User: I have a nanobody designed against a DUF6265 domain-containing protein from Sphingomonadaceae.

Target: MKPVCLVMFLAALSSPPAMADETRVAPPGHVPPPAAIESLAWLAGHWEGTGIDGHAAIETYSPPLAGAIVGHFVQTDAQGAIAFSEFVHIVEADGSLVLRLKHFDAGLKGWEEKAEVQSFPLVAIADGAVYFDGLTMRRDGENGLVSAVVFRRGDGSTGELVFRYTKAGPTR

Starting nanobody: QVQLQESGGGLVQAGGSLRLSCVASGRIDSGSTMVWFRQAPGKERKFVAAIFKFSTDYAESVKGRFTISRDNAKNTVHLQMNSLKPEDTAVYYCHSIDIPRYEEYWGKGTQVTVSS

In silico complex, binder last:
Amino acid sequence: MKPVCLVMFLAALSSPPAMADETRVAPPGHVPPPAAIESLAWLAGHWEGTGIDGHAAIETYSPPLAGAIVGHFVQTDAQGAIAFSEFVHIVEADGSLVLRLKHFDAGLKGWEEKAEVQSFPLVAIADGAVYFDGLTMRRDGENGLVSAVVFRRGDGSTGELVFRYTKAGPTR
Amino acid sequence: QVQLQESGGGLVQAGGSLRLSCVASGRIDSGSTMVWFRQAPGKERKFVAAIFKFSTDYAESVKGRFTISRDNAKNTVHLQMNSLKPEDTAVYYCHSIDIPRYEEYWGKGTQVTVSS
Repeated sequence: MKPVCLVMFLAALSSPPAMADETRVAPPGHVPPPAAIESLAWLAGHWEGTGIDGHAAIETYSPPLAGAIVGHFVQTDAQGAIAFSEFVHIVEADGSLVLRLKHFDAGLKGWEEKAEVQSFPLVAIADGAVYFDGLTMRRDGENGLVSAVVFRRGDGSTGELVFRYTKAGPTR
Repeated sequence: QVQLQESGGGLVQAGGSLRLSCVASGRIDSGSTMVWFRQAPGKERKFVAAIFKFSTDYAESVKGRFTISRDNAKNTVHLQMNSLKPEDTAVYYCHSIDIPRYEEYWGKGTQVTVSS
């Protein structure tokens, strides 16, 4: 019997988005710091938790290979069906790291145009944490992962969405 | 720049109905959430109903009485409110998270007052 935290379905729906506490944005003139993909080897694995509106979400990342980590994110809806997914590359570029992704619907139809990607250059690395420009991934205890992404509001202020995960056990 | 504008609020007797609308002034991607919240005087803002793709969710207090729907052709979300009760009195706010653009929007609210 695995210890299962009760999934909190209320986090995103029952309250306004939190202040941007987890994310960091690049300051003006920021140059991405030197980094190697091996610094992110701790991301490898399958992470299960909750996302938008408290519905189930997952993230999965490969071990580093060829200067890259390849992964994906899946968000479910209230009925447990796939609402959307993301395909993710974290790659070495210009001596640093950049995270790139595209969004897809449940039928694998992309939201971005063919040549368009969402791109998040590195801002900082700390022990057990990586801060891309507006997108953070960090360890949360021994088996936890927190991912967060900044969202802009119409008045120029920012908020963030926070995804909390536990590392899944081995699959068969 | 997307702006959300609610309409359809007003004064209604208990047991009556109202239909709220939330119109977006710009294109809202089909991957966006649309949520109704309400705030009674002196209370915190509370979730009412949400629609994301074809999936809907409701606060327990409104299930069976309220129906959320979306008209993508008109960039509009509706909240059909039936069997209204005095405890439904609140300012109703429309909210959206535009996932592909990483943007969040709030409307300014519309007052609903249910008299006994």

How does it sit?

Advisor: Every structure and binding effect here is computed, not measured. Numbering runs sequentially along each chain, without an antibody scheme.

CDR3 makes most of the contacts. Its I97 rests on target F151 and L161, and I99 on target I52, F84 and W111. Binder Y102 lies against a patch including target F120, V149 and F151. Binder Y102 and E104 pair backbones with target R152, and E104 forms a salt bridge with target R153. In CDR2, F52 covers target A83 and F84, while S55 meets target D77 and Q79.

User: I'm considering ordering T33R+I97F+Y102R. Does it bind better or worse than the start?

Advisor: Far better, by prediction, so it becomes the baseline. Binder T33 only grazes the target, whereas R33 forms a salt bridge with target D53. F97 offers a larger hydrophobic face to target F151 and L161. R102 loses tyrosine's hydrogen bond to target H103 but makes one to Q118, keeping the hydrophobic contacts and backbone pairing. The pose shifts, and binder E104 adds a backbone bond to target G154. No single replacement can take the credit.

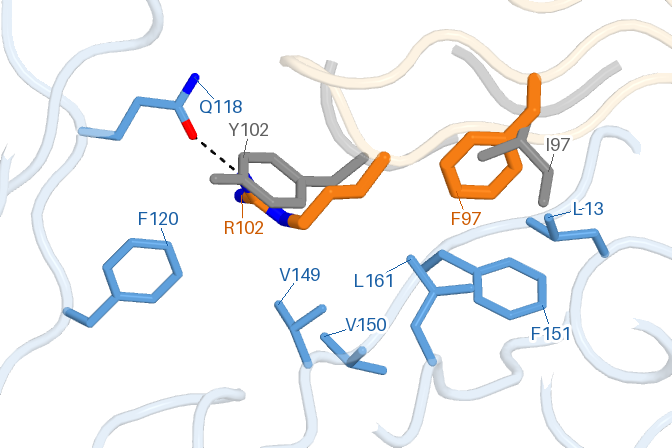
Binder Y102R and I97F near target Q118, F151 and L161, with old side chains gray, new ones orange and target residues blue. Each close-up shows one of several predicted models, with close polar atoms joined by dashes; the discussion ignores those that don't recur across predictions.

User: How does I99T+E103T+Y105F look for binding?

Advisor: Poor; predicted binding deteriorates sharply, and the mutant has no reliable placement. Binder E103 and Y105 sit at the edge, by target R152 and G154. I99 lies against target F84 and W111, so putting a smaller, polar threonine there is the likeliest cause.

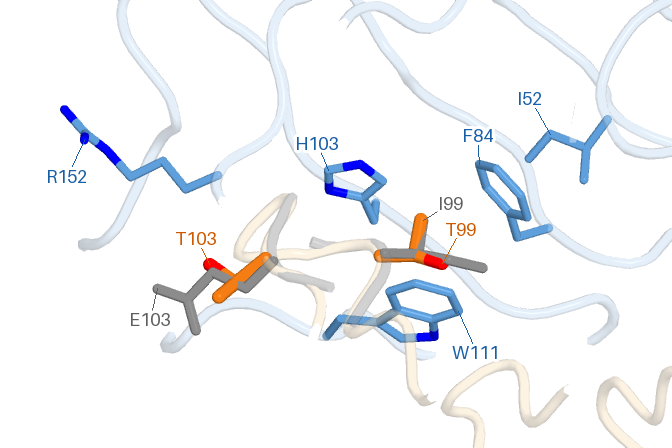
I99T and E103T near target F84, W111 and R152.

User: Which binds more tightly, R33I+F52N+I99R or the baseline?

Advisor: The baseline, by a wide predicted margin. The mutant's position is too uncertain to read contacts from. It gives up the charge that pairs with target D53 and puts polar groups where binder F52 and I99 cover target F84 and W111, any of which could hurt.

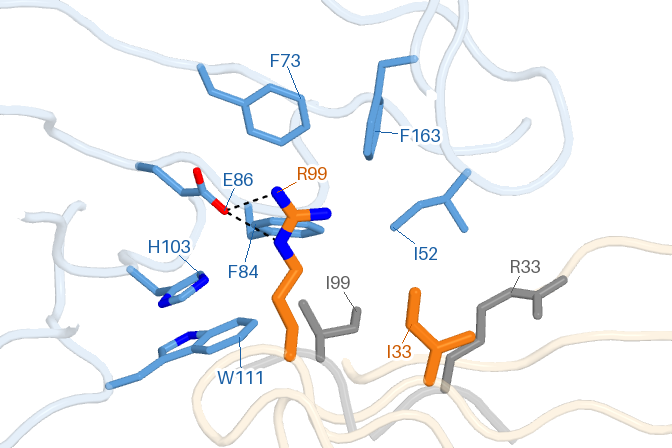
I99R and R33I near target I52, F84 and W111.

User: Would G31S+R33L+I99M be a better or worse order?

Advisor: Much worse, with predicted binding falling and no dependable pose. Binder G31 only brushes target W111. Leucine cannot keep the salt bridge to target D53, and methionine, though hydrophobic, may fit the aromatic surface less well than branched isoleucine.

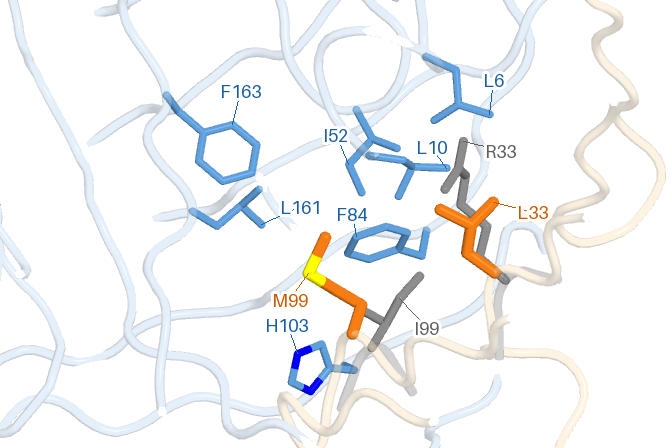
I99M and R33L near target I52, F84 and H103.

User: What is the outlook for F52H+D57T+F97I?

Advisor: Poor; modelled binding drops steeply and the docking is unresolved. Histidine is more polar than the phenylalanine covering target A83, F84 and W111, while binder D57 normally touches target A78. Isoleucine at 97 does dock in the starting design, which makes F52H a stronger suspect than that reversion.

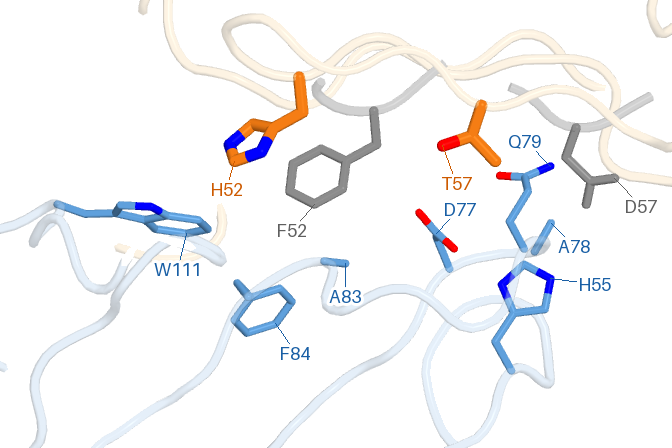
F52H and D57T near target A78, A83 and F84.

User: Compare R33F+I99A+E104S with the baseline. Which holds tighter?

Advisor: The baseline is predicted to, by far. The mutant finds no convincing position. It removes the binder charges facing target D53 and R153, and alanine is probably too short to cover target F84 and W111.

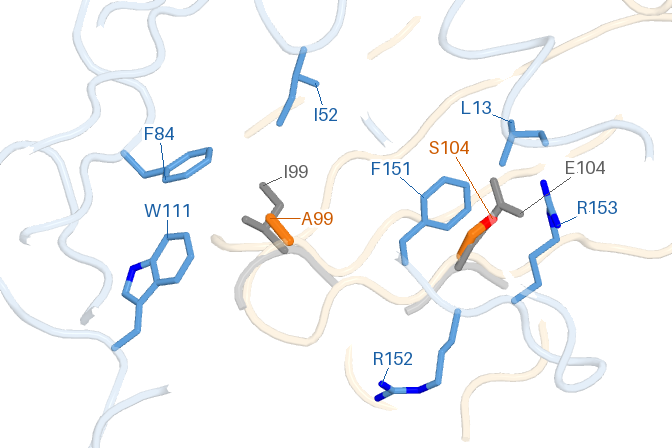
E104S and I99A near target F84, W111 and R153.

User: Should I expect better or worse from I99Y+R102D+E103P?

Advisor: Far worse in the prediction, with no trustworthy pose. Tyrosine may crowd target F84 and W111. Aspartate lacks arginine's long hydrocarbon stem for target F120, V149 and F151, and proline could distort the binder backbone where it pairs with target R152.

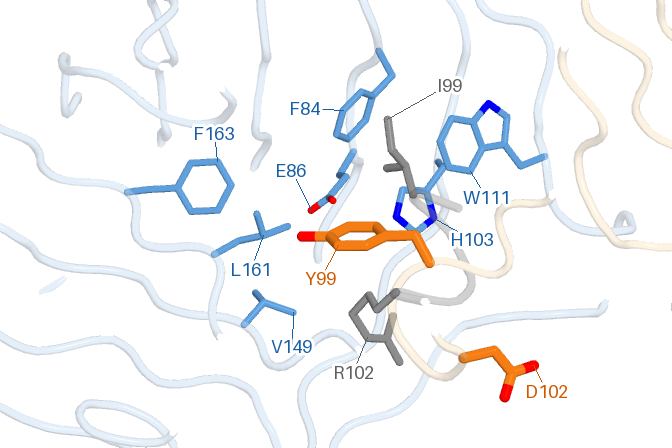
I99Y and R102D near target F84, W111 and V149.

User: How does S55P+D57N+E103P look?

Advisor: Poor; computed binding falls heavily and the placement is uncertain. Proline removes the binder S55 hydroxyl beside target D77 and Q79, and again constrains position 103. D57N, next to target A78, seems milder, but the effects cannot be separated.

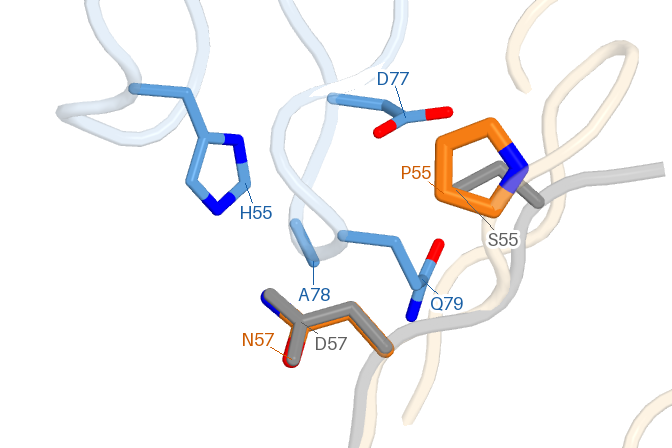
D57N and S55P overlaid on the baseline pose, near target D77, A78 and Q79.

User: Which is tighter, T56R+H95V+E104W or the baseline?

Advisor: The baseline, with a large predicted lead over a mutant that cannot be placed reliably. Binder T56 bonds to target Q79 through its backbone, and H95 has no steady contact. Tryptophan at 104 adds bulk and forfeits the salt bridge to target R153, a plausible cause, though H95V might also disturb the loop's base.

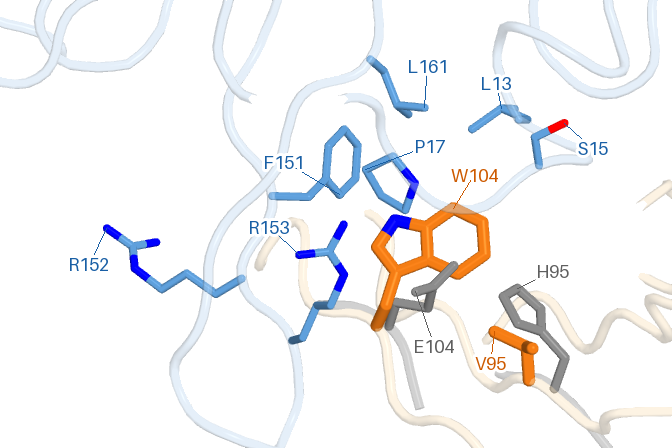
E104W and H95V near target F151, R152 and R153.

User: If I order S55Y+R102A+Y105K, is binding better or worse?

Advisor: Predicted binding is much worse. Binder A102 keeps the backbone pairing and touches target F151, but no longer reaches Q118, F120 or V149. Y55 loses serine's hydrogen bonds to target D77 and Q79, and K105 scarcely meets target G154. The pose shifts, and binder P100 loses its bond to target Q118. Backbone pairing alone seems insufficient.

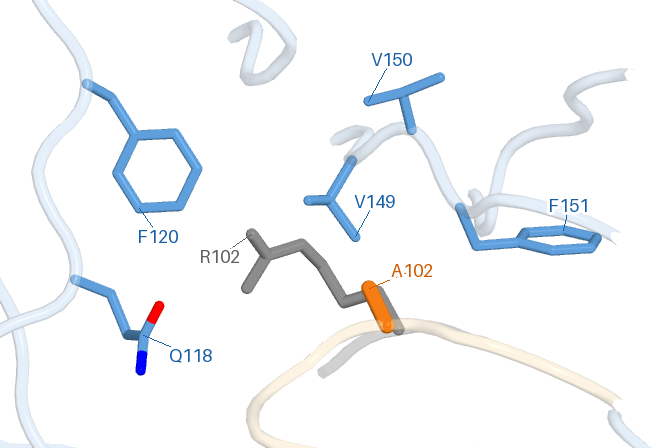
R102A near target Q118, F120, V149 and F151.

User: How does R33Y+R102M+Y105N fare?

Advisor: Unremarkably, with predicted binding about unchanged, so the baseline stays. Binder Y33 trades the salt bridge for contact with target I52 and F84. M102 loses target Q118 and F120 but lies along V149, F151 and L161, while N105 hardly touches target G154. New hydrophobic contacts may offset the lost polar ones, so neither arginine appears indispensable.

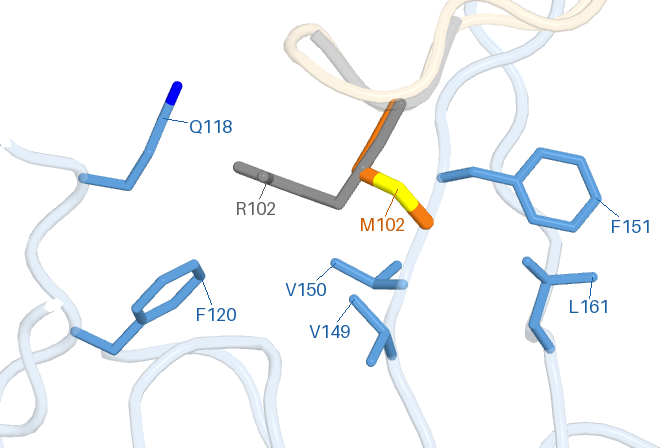
R102M near target V149, F151 and L161.

User: Between R33F+F52W+Y105F and the baseline, which binds more tightly?

Advisor: The baseline, by a large computed margin, and the mutant has no settled pose. Since tyrosine can be accommodated at binder 33, I suspect tryptophan is too bulky against target A83 and F84. The lost salt bridge or Y105F could also contribute.

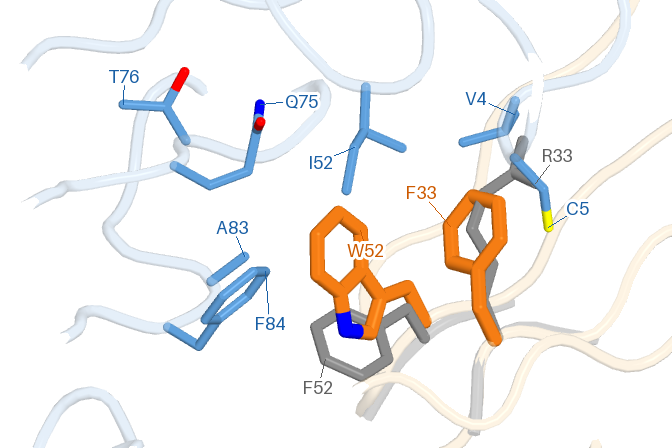
F52W and R33F near target I52, A83 and F84.

User: Is F97L+R102K+E103L better or worse to order?

Advisor: Worse; predicted binding drops. Binder L97 and K102 keep their predecessors' partners, and L103 rests on target R152. However, the pose shifts: binder E104 loses target F151 and the backbone bond to G154, and binder D57 gains a hydrogen bond to target H55 but approaches the like-charged D53. These indirect changes may explain the decline.

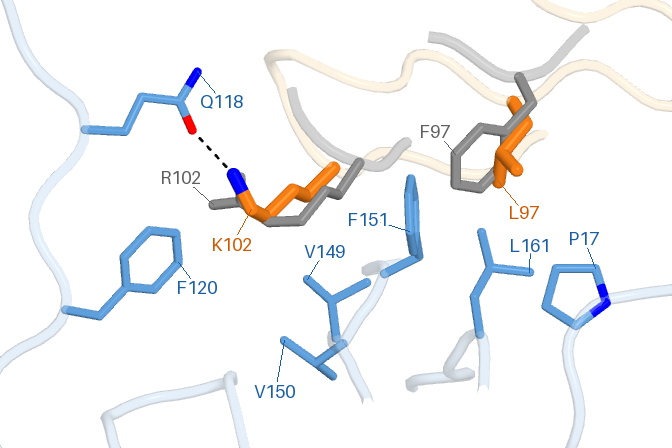
R102K and F97L near target Q118, F151 and L161.

User: How does K53A+P100R+R101D look?

Advisor: Promising; predicted binding improves, and this becomes the baseline. Binder A53 settles against target A83, which lysine only skims. R100 keeps the backbone bond to target Q118 and contact with W111, exchanging target H103 for E112. D101 just reaches target R152, where R101 has no steady contact. The pose shifts. Positive charge near target E112 and negative charge near R152 may help, though no replacement is isolated.

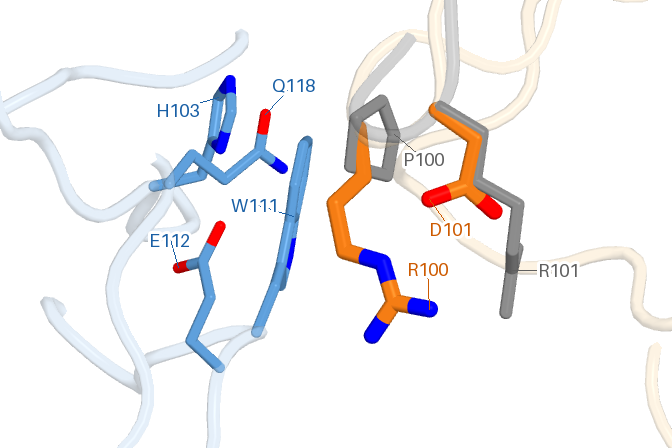
P100R and R101D near target W111, E112 and Q118.

User: Which binds tighter, R33D+F52L+F54Y or this new baseline?

Advisor: The baseline is predicted to be far ahead, and the mutant's placement is unreliable. Aspartate at binder 33 would likely repel target D53, and leucine removes the ring covering target A83 and F84. Binder F54 has only a glancing contact with target D77.

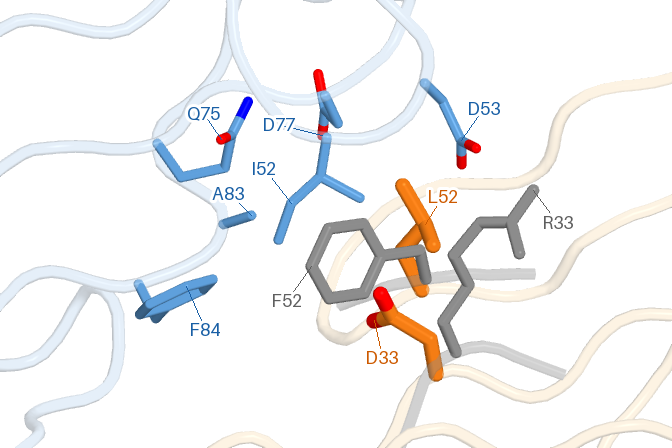
F52L and R33D near target D53, A83 and F84.

User: Would ordering G31S+D57I+E103V get me better or worse binding?

Advisor: Neither; it is predicted to be about the same, so the baseline stands. Binder S31 meets target W111, and neighboring S30 hydrogen-bonds to it. I57 touches target D53 instead of A78. V103 stays against target R152 but loses the salt bridge glutamate makes in this baseline, and binder T56 loses its bond to target Q79. Gains and losses seem to cancel.

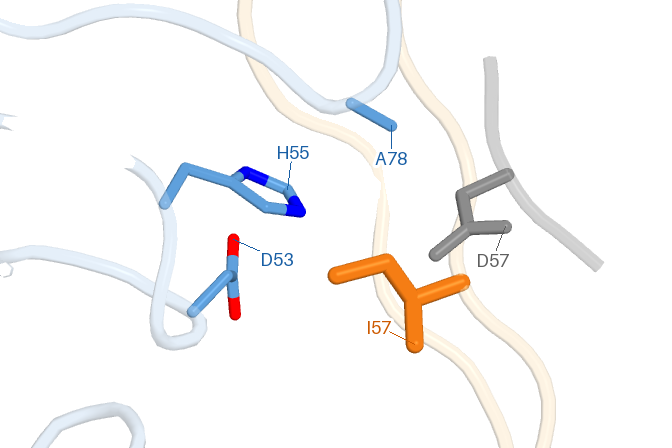
D57I near target D53, H55 and A78.

User: And how does G31S+A53I+R102K look?

Advisor: Poor; predicted binding falls a long way. Binder S31 again meets target W111, and I53 still touches target A83. K102 keeps the backbone pairing but loses target Q118 and F120. G31S also appears in the preceding, neutral mutant, so lysine or crowding by isoleucine seems likelier to blame, although the contacts hardly explain so large a drop.

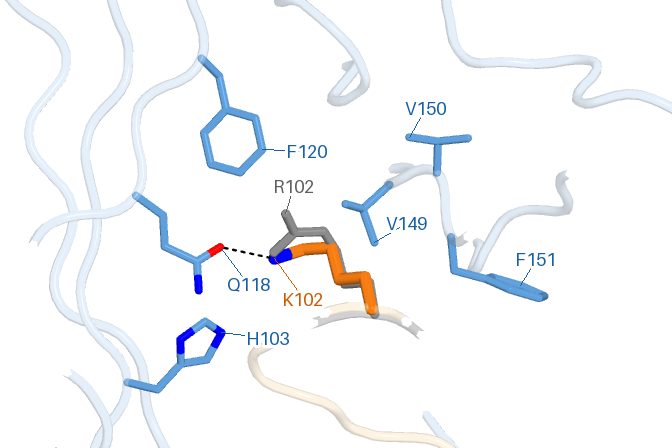
R102K near target Q118, F120, V149 and F151.

User: Which design is best overall?

Advisor: The one carrying T33R+K53A+I97F+P100R+R101D+Y102R. It is predicted to bind far better than the start, with moderate confidence in its interface.

Final sequence: QVQLQESGGGLVQAGGSLRLSCVASGRIDSGSRMVWFRQAPGKERKFVAAIFAFSTDYAESVKGRFTISRDNAKNTVHLQMNSLKPEDTAVYYCHSFDIRDREEYWGKGTQVTVSS

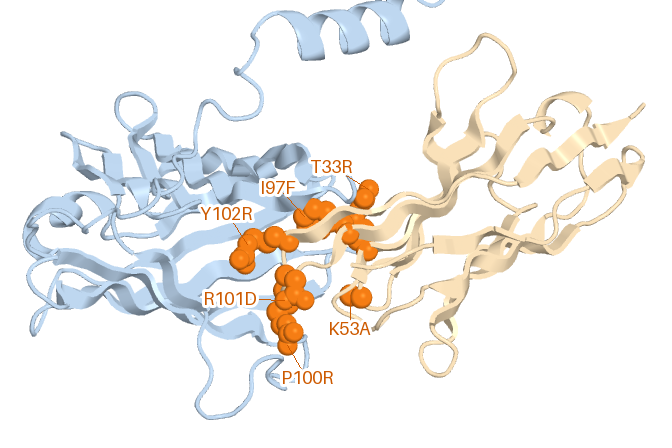
The final complex, with the target pale blue, the binder pale orange and side chains that differ from the start as orange spheres.

User: What does this target want from a binder?

Advisor: The predictions favor hydrophobic cover on two patches: binder F52 and I99 over target A83, F84 and W111, and binder F97 over target F151 and L161. Every mutant altering 52 or 99 fares far worse, though always alongside other replacements.

They also favor binder 102 and 104 pairing backbones with target R152. Position 102 suits a long side chain across target V149 and F151, with arginine also bonding to Q118 and methionine a possible alternative. Mutants with alanine, aspartate or lysine there all decline.

Around the rim, the favored pattern is binder R33 against target D53, E104 against target R153, R100 near target E112, a small residue at 53 and serine at 55. Binder 31, 57 and 103 tolerate some change. The predictions argue against proline at 55 or 103, negative charge facing target D53, and changing the size or polarity of the residues covering target F84.